Target, a metalloendopeptidase from Cypriniformes: MLWLILLFAWLYEAWGTPVDTLKATDIQYDEGYSPKSGPPHLIKTSETQLDFEGDYAVQEGDILLPTDRNAVSELWAKLDGSLSVPYEIDSVIEGRTKDILNAFNMISKKTCVRFRPHTNETDFLHFELGNGCASYVGCKGGEQPLLIGPKCKVGNICHEILHALGFHHEHSRYDRGDHITILKGNIASGKEDNFLKRNGNTFGLEYDLESILHYGNNYFSRNGKPTIQPKDSGVIIGQRTHLSDLDVQRIRKLYHCDKGQNKVQVTC

Starting binder, a 114-residue nanobody: QVQLVETGGGLVQPGGSLRLSCTASGFPFGKYRNTWYRQAPGKQRELVAVIYSLTGRTNYTDSVRGRFTISRDNTKNMVYLQMNSLKPEDTAVYYCNVGSSSSWGQGTQVTVSS

Co-folded model of the target and the binder:
């Protein structure tokens, strides 16, 4: 008993926080919060916590905003004729390696996107410790942080990687009004802009209530009641367990997995 | 290509202070995590301090925690290591690095001797 306490204290100083003990097989919805339960509370999830805390310039909960407002989002370039995203895992979160690799596998087993350990590439993902999950959208160039917090499970990591690949949240689509209702009265004060629509390429694909990029029903709720209600009452939104078929299709379309490579390689 | 230049080393008595500086031409430090390493004679290069680009968090090896402070000035594109309460064990060549660059500068010698 006493020896284990001393070992943990030593490991804390060398290796980071105790929350690194999350297992790779603990894939769940990103909802420490059920839509059918609980008193009205301000609920922070792995994808909303940074936005509520206000420590970073974020949009929509988990989208990091670049300091250079003239920067554009780019696609990840092919390397040696194959699409491979270079990555590093910060030593402080080495205990999350299995979760990160499992998130890579969720993407790579159904698309042409691959991930390789960084060596000398200028542009790469750097997985690092945060209080919640967050990513930039697209390739911003250079060492690109992707934040992993203690509540970020495999599906949440996959969700953030999709942001890094160039995808926005599904609920921000211009055609969302055919599929969901935004319940503005339940949105926490100061968080209304997280529900603005944005332009984006839909690839002609339908609105996807099952997308891993879709908000849950009570994201940014002030009172525990839904902020988003699907018009199809049989559908549950906010899953973080898998890529939907449409998630796979949009990745394959954006990165040209089926049609060969027409994109000129660019540095981000 | 990154060219790193470390300055500010020297000979100092135990208990003294030094401030190391690191510059890189044509390369924005603020976009990458910044690291100080040191290498004593006959030993491997070891991490001393890190500052992360996004979060601004810092971390230190145990032997320097509370005595050394890493900082940066993005407007001057410079990274610093403030070393206080220096000990003979801190004698080493000190190197800065950016991200995971495999390019190293010449380093700057710190000698702590009575």
């Amino acid at each position: 008993m006493l020896w284990l306490i001393l070992l943990f204290a030593w490991l804390y100083e060398a290796w980071g926080t105790p929350v690194d003990t999350l297992k790779a097989t603990d894939i769940q919805y990103d909802e420490g919060y059920s839509p059918k339960s609980g008193p009205p509370h301000l609920i922070k999830t792995s994808e909303t916590q940074l936005d509520f805390e206000g420590d970073y310039a974020v949009q929509e909960g988990d989208i990091l905003l670049p300091t250079d407002r003239n920067a554009v989002s780019e696609l990840w370039a092919k390397l040696d004729g194959s699409l491979s995203v270079p990555y590093e895992i910060d030593s402080v979160i080495e205990g999350r390696t299995k979760d990160i690799l499992n998130a890579f596998n969720m993407i790579s087993k159904k698309t042409c996107v691959r991930f390789r350990p960084h060596t000398n590439e200028t542009d790469f993902l750097h997985f690092e410790l945060g209080n919640g999950c967050a990513s930039y959208v697209g390739c911003k160039g250079g060492e690109q942080p992707l934040l992993i917090g203690p509540k970020c499970k495999v599906g949440n990591i996959c969700h953030e990687i999709l942001h890094a690949l160039g995808f926005h949240h599904e609920h921000s689509r211009y055609d969302r009004g055919d599929h969901i209702t935004i319940l503005k009265g339940n949105i926490a004060s100061g968080k209304e802009d997280n529900f603005l629509k944005r332009n984006g390429n839909t690839f002609g694909l339908e609105y996807d209530l099952e997308s891993i990029l879709h908000y849950g029903n009570n994201y940014f709720s002030r009172n525990g009641k839904p902020t988003i209600q699907p018009k199809d009452s049989g559908v549950i939104i906010g899953q973080r367990t898998h890529l939907s078929d449409l998630d796979v299709q949009r990745i394959r379309k954006l990165y040209h997995c089926d049609k060969g490579q027409n994109k000129v390689q660019v540095t981000c | 290509q990154v060219q790193l230049v470390e300055t500010g080393g020297g000979l100092v008595q135990p208990g003294g202070s030094l401030r190391l500086s690191c510059t890189a031409s044509g390369f924005p430090f603020g976009k990458y995590r910044n690291t100080w390493y040191r290498q004593a004679p006959g030993k491997q290069r070891e991490l001393v301090a890190v500052i992360y680009s996004l979060t601004g968090r810092t971390n230190y090896t145990d032997s320097v925690r509370g005595r050394f402070t890493i900082s940066r000035d993005n407007t001057k594109n410079m990274v610093y290591l403030q070393m206080n309460s220096l000990k003979p064990e801190d004698t080493a060549v000190y190197y800065c690095n950016v991200g995971s660059s495999s390019s190293w500068g010449q380093g700057t010698q710190v000698t702590v001797s009575s």

The site combines target strands, carrying Glu88, His126, Glu143 and Pro145, with loops carrying Tyr56 and Asp90. In the binder's CDR1, Arg33 forms salt bridges with Glu88 and Glu143, while Tyr32 rests against Gly142 and Glu143. In CDR2, Tyr52 hydrogen-bonds to Asp90, and Leu54 sits on a hydrophobic patch of Tyr56, Leu64, Pro145 and Leu147. Ser100 in CDR3 hydrogen-bonds to Glu88.

Numbering runs sequentially along each chain, with no antibody scheme. All structures and binding effects here come from evaluating computer-modelled interfaces, not from measurement. Each mutant is compared with the parent sequence, meaning the best design so far.

Predicted engagement of the target by the Y52L/S53D/L54T mutant wanes sharply. No reliable pose emerges, so the explanation rests on the old contacts. Leucine at binder position 52 cannot hydrogen-bond to target Asp90, threonine offers the hydrophobic patch less than leucine, and Asp53 adds negative charge near an acidic surface. Any of these could contribute.

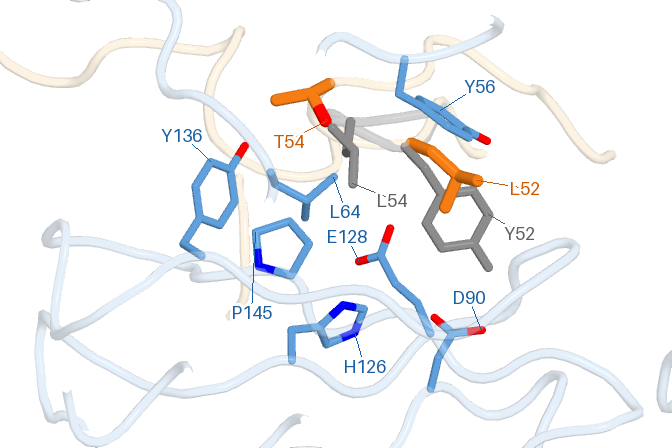
Y52L and L54T overlaid on the parent's pose near target Tyr56, Asp90 and Pro145, with old side chains gray, new ones orange and target residues blue. Throughout, dashed lines are the polar contacts of just the one model drawn; some don't hold up in repeat predictions, and the text doesn't count them.

With Y32D and S53G in place, the target is predicted to be engaged far worse than by the parent sequence. Again the model cannot place the binder confidently. Aspartate replaces the ring lying against target Glu143 with a like charge. Binder Ser53 only grazes Pro145, though glycine there might loosen CDR2.

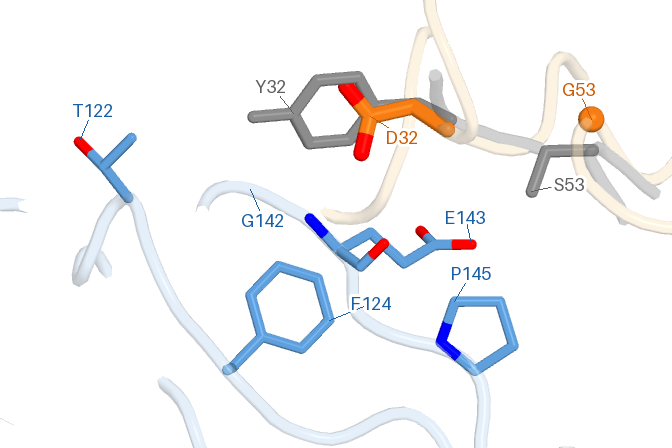
Y32D and S53G overlaid on the parent's pose near target Gly142, Glu143 and Pro145.

When Y32W and Y52R are introduced into the parent sequence, predicted binding declines steeply. The pose is uncertain. Arginine looks like a natural partner for target Asp90, but it gives up the tyrosine ring, and tryptophan may be too bulky beside target Gly142.

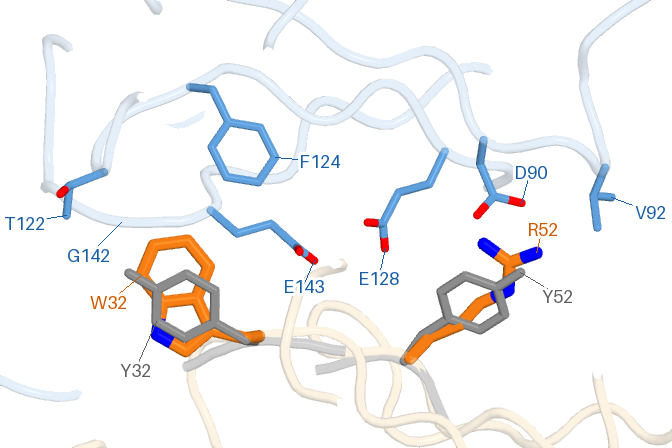
Y32W and Y52R overlaid on the parent's pose near target Asp90, Gly142 and Glu143.

Modelled engagement by the Y52H/S53P mutant weakens. With no trustworthy pose, I can only suggest that the shorter histidine struggles to reach target Asp90, or that proline distorts the CDR2 backbone.

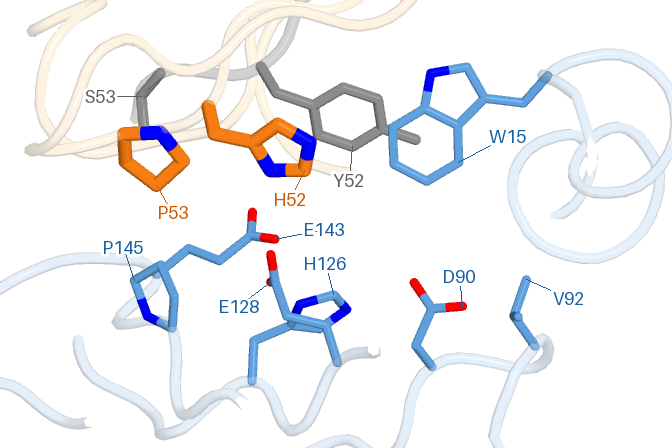
Y52H and S53P with target Asp90, His126 and Pro145.

With P28D and T55S in place, the target is engaged far better in the prediction. Binder position 28 in CDR1 has no lasting contact before or after, and Ser55 leans on target Tyr56 as threonine did. The gains appear elsewhere: binder Tyr32 and Arg57 hydrogen-bond to the backbones of Thr122 and Leu129, and framework Asp62 forms a salt bridge with target Lys23. Removing a proline or a methyl group may let the loops settle, but the two effects cannot be separated. This becomes the parent sequence.

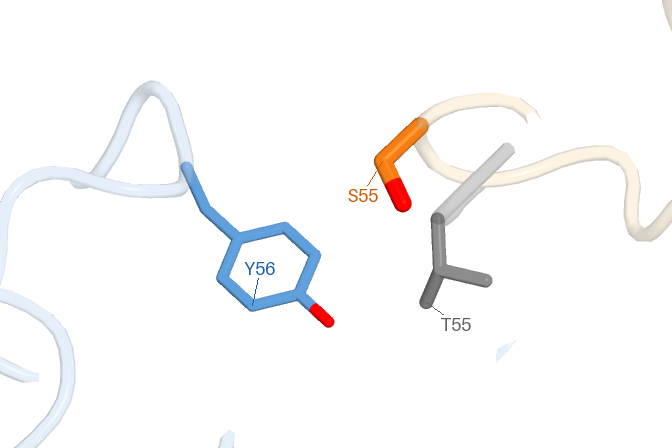
T55S beside target Tyr56, with the old binder overlaid on the new pose.

When Y52I and S100N are introduced, computed binding falls heavily. No dependable pose is found. In the parent, binder Tyr52 bonds to Asp90 and lies against His126, while Ser100 bonds to Glu88 and His118. Isoleucine has neither ring nor hydroxyl, and asparagine may not reproduce the serine's geometry.

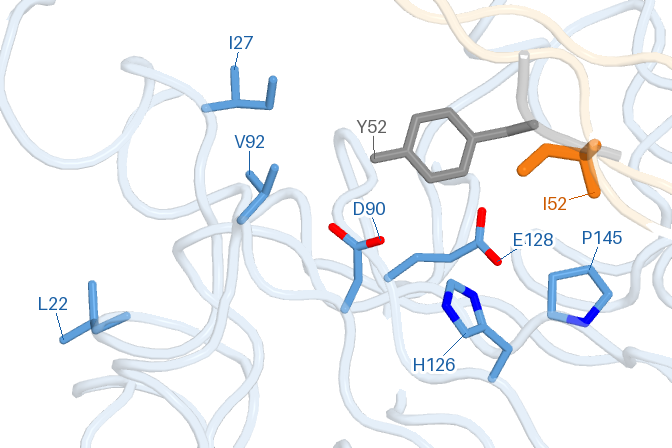
Y52I with target Asp90, His126 and Glu128.

Predicted engagement by the Y32A/R33Q mutant drops sharply. Its placement is unresolved, but it has much to lose. Alanine removes the ring that covers target Phe124, Gly142 and Glu143, and neutral glutamine cannot keep the salt bridges to Glu88 and Glu143.

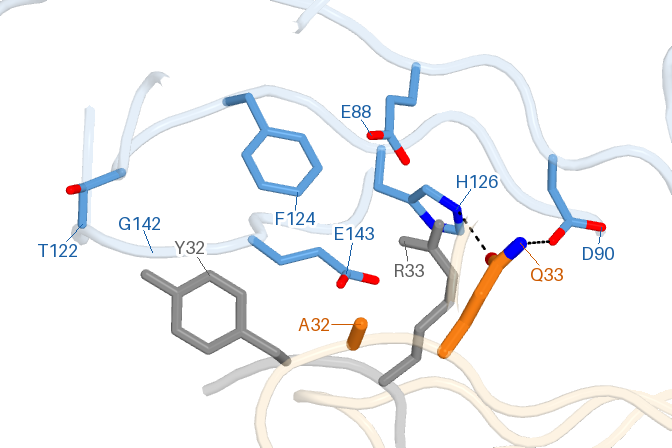
Y32A and R33Q with target Glu88, Phe124, His126 and Glu143.

With F29L and L54W in place, modelled engagement is better than for the parent sequence. Binder position 29 stays out of steady contact. Trp54 keeps target Tyr56, Leu64 and Pro145 and trades Leu147 for Tyr136. Binder Ser53 gains a hydrogen bond to the Glu143 backbone, while Thr61 loses one to target Thr21. A broad ring plausibly suits this patch, although F29L could help indirectly. Both edits are carried forward.

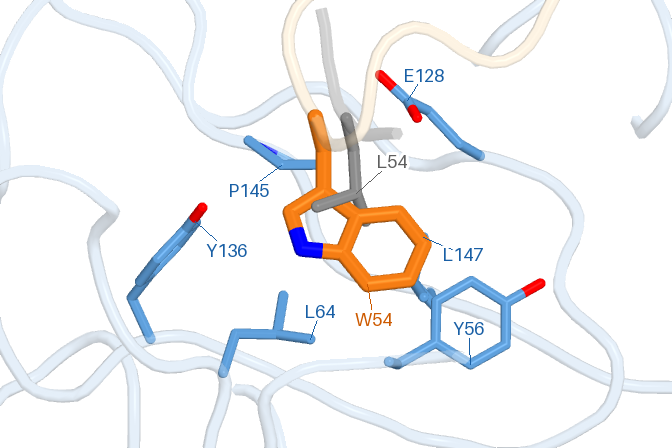
L54W with target Tyr56, Leu64, Tyr136, Pro145 and Leu147.

When D28P and W54K are introduced, predicted binding declines greatly. The restored proline has no steady contact. Lys54 lies along target Tyr136, Gln144 and Pro145 and hydrogen-bonds to Tyr56 and Gly141 through backbone atoms, but no longer packs against Tyr56 or Leu64. Binder Arg57 gains a salt bridge to target Glu53, while framework Gln44 and Leu47 lose their hold on target Val19 and Asp20. The new polar contacts seem not to repay the lost packing, and the proline may cost something too.

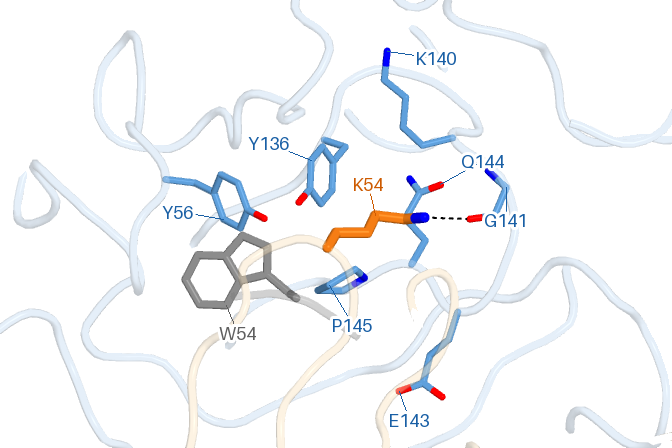
W54K with target Tyr56, Tyr136, Gly141 and Pro145.

Computed engagement by the Y32T/W54Y/S100K mutant wanes markedly. Binder Thr32 merely brushes Glu143, losing the tyrosine's packing and its bond to Thr122. Lys100 trades the serine's hydrogen bonds for a salt bridge to Glu88, and binder Arg33 stops packing against His126. Tyr54 leaves target Tyr56 and Leu64 for Lys140, Glu143 and Gln144, keeps Tyr136 and Pro145, and hydrogen-bonds to the Lys140 and Gly141 backbones. This mutant alone cannot say which edit is responsible.

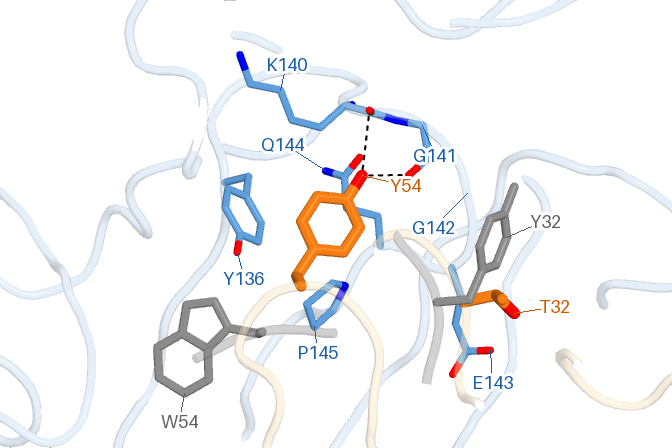
W54Y and Y32T with target Tyr136, Lys140, Gly141 and Glu143.

With N34T, W54Y and G56D in place, the target is predicted to be engaged better than by the parent sequence. Tyr54 makes the same contacts as in the previous mutant, pairing ring packing with backbone hydrogen bonds, so that loss more likely came from Y32T or S100K. Binder Thr34 has no steady contact, and Asp56 only skims target Asp55. Binder Ser53 now packs against Glu143, while Val50 loses target Leu22. Tyr54 is the most visible explanation, though it is not isolated. All three edits join the parent sequence.

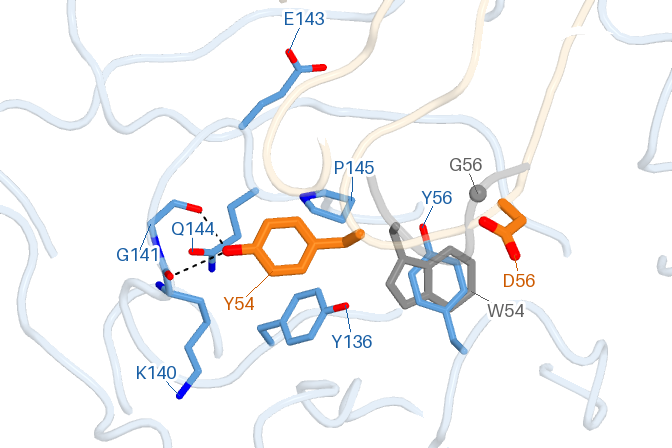
W54Y and G56D with target Tyr56, Tyr136, Lys140, Gly141 and Pro145.

When Y52R, S53A and S55T are introduced, modelled binding declines steeply. Arg52 forms a salt bridge with target Asp90 but gives up the ring's packing on His126 and Glu128. Ala53 loses the bond to the Glu143 backbone, and Thr55 still touches target Tyr56. The binder shifts, pulling Tyr32 off Phe124 and Glu143 and breaking Arg33's hydrogen bond to His126, so the damage appears to spread into CDR1.

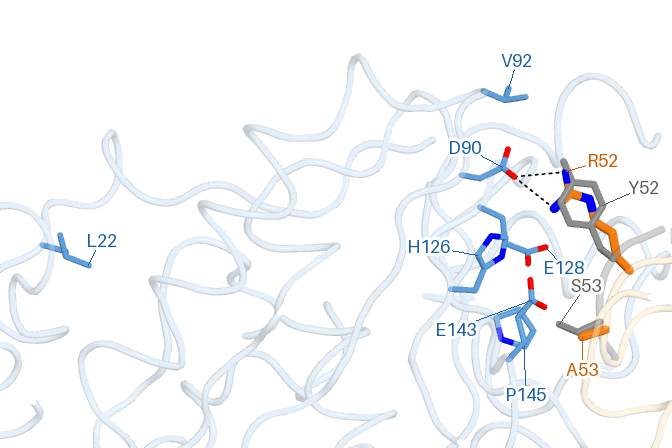
Y52R and S53A with target Asp90, His126, Glu128 and Glu143.

Predicted engagement by the Y32F/Y52V mutant falls sharply. No convincing pose is obtained. Phenylalanine keeps the ring but lacks the hydroxyl that presumably bonds to the target's Thr122 backbone. Valine loses both features, so it may account for much of the drop.

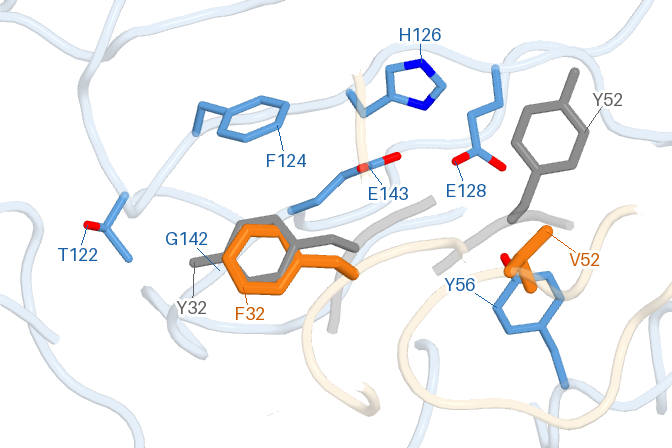
Y32F and Y52V with target Thr122, Phe124, His126 and Glu128.

With Y52R, G99H and S100K in place, the target is engaged far worse in the model. The new contacts look attractive: Arg52 forms salt bridges with Asp90 and Glu128, His99 in CDR3 goes from grazing Glu143 to packing on it and bonding to Glu88, and Lys100 pairs with Glu88. Yet the pose moves again, with binder Tyr32 leaving Phe124 and Glu143 and Arg33 no longer packing on His126. I infer that extra salt bridges do not compensate for a disturbed fit.

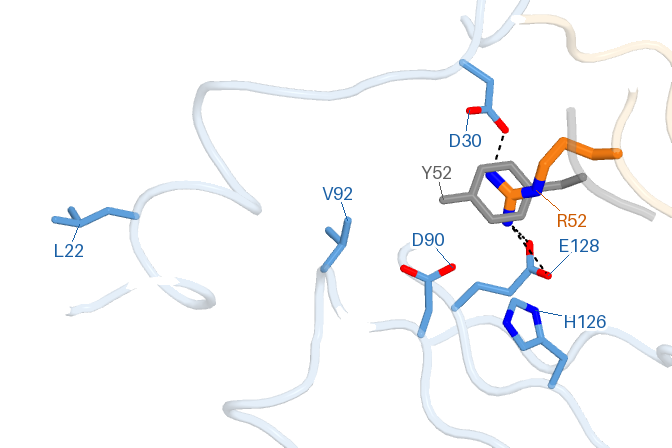
Y52R with target Asp90, His126 and Glu128.

The best design overall is the N34T/W54Y/G56D mutant. Relative to the start it carries P28D, F29L, N34T, L54Y, T55S and G56D, and it has a confidently modelled interface and far better predicted binding.

Final sequence: QVQLVETGGGLVQPGGSLRLSCTASGFDLGKYRTTWYRQAPGKQRELVAVIYSYSDRTNYTDSVRGRFTISRDNTKNMVYLQMNSLKPEDTAVYYCNVGSSSSWGQGTQVTVSS

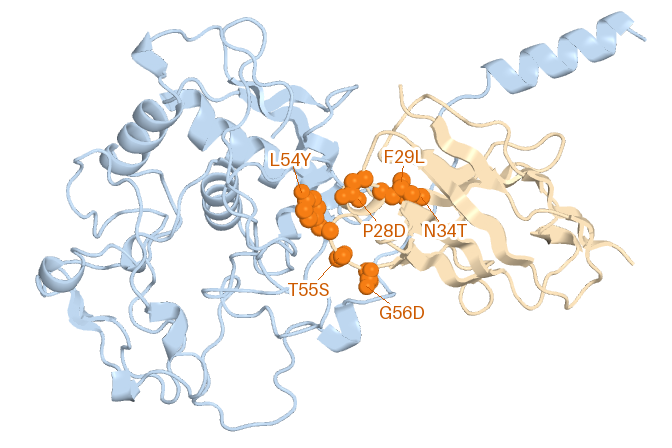
The whole final complex, with the target pale blue, the binder pale orange and side chains that differ from the start as orange spheres.

For this target, the predictions favor keeping binder Tyr32 against Phe124 and Gly142, Arg33 between Glu88 and Glu143, and Tyr52 against Asp90 and His126. Every mutant replacing one of these fares worse, though always alongside other edits. Small hydroxyl side chains suit positions 53, 55 and 100, and an aromatic suits 54, with tyrosine able to both pack and bond to the target's Lys140 and Gly141 backbones. Binder Arg57 supplies a salt bridge to Glu128, while framework residues including Tyr37, Arg45 and Leu47 hold the target's Pro18 to Leu22 stretch.

The predictions argue against restoring proline at 28, with the caveat that this edit is never tested alone, and against swapping the interface rings or Ser100 for lysine or arginine just because the site is acidic. They favor well-seated rings and hydrogen bonds around the existing salt bridges.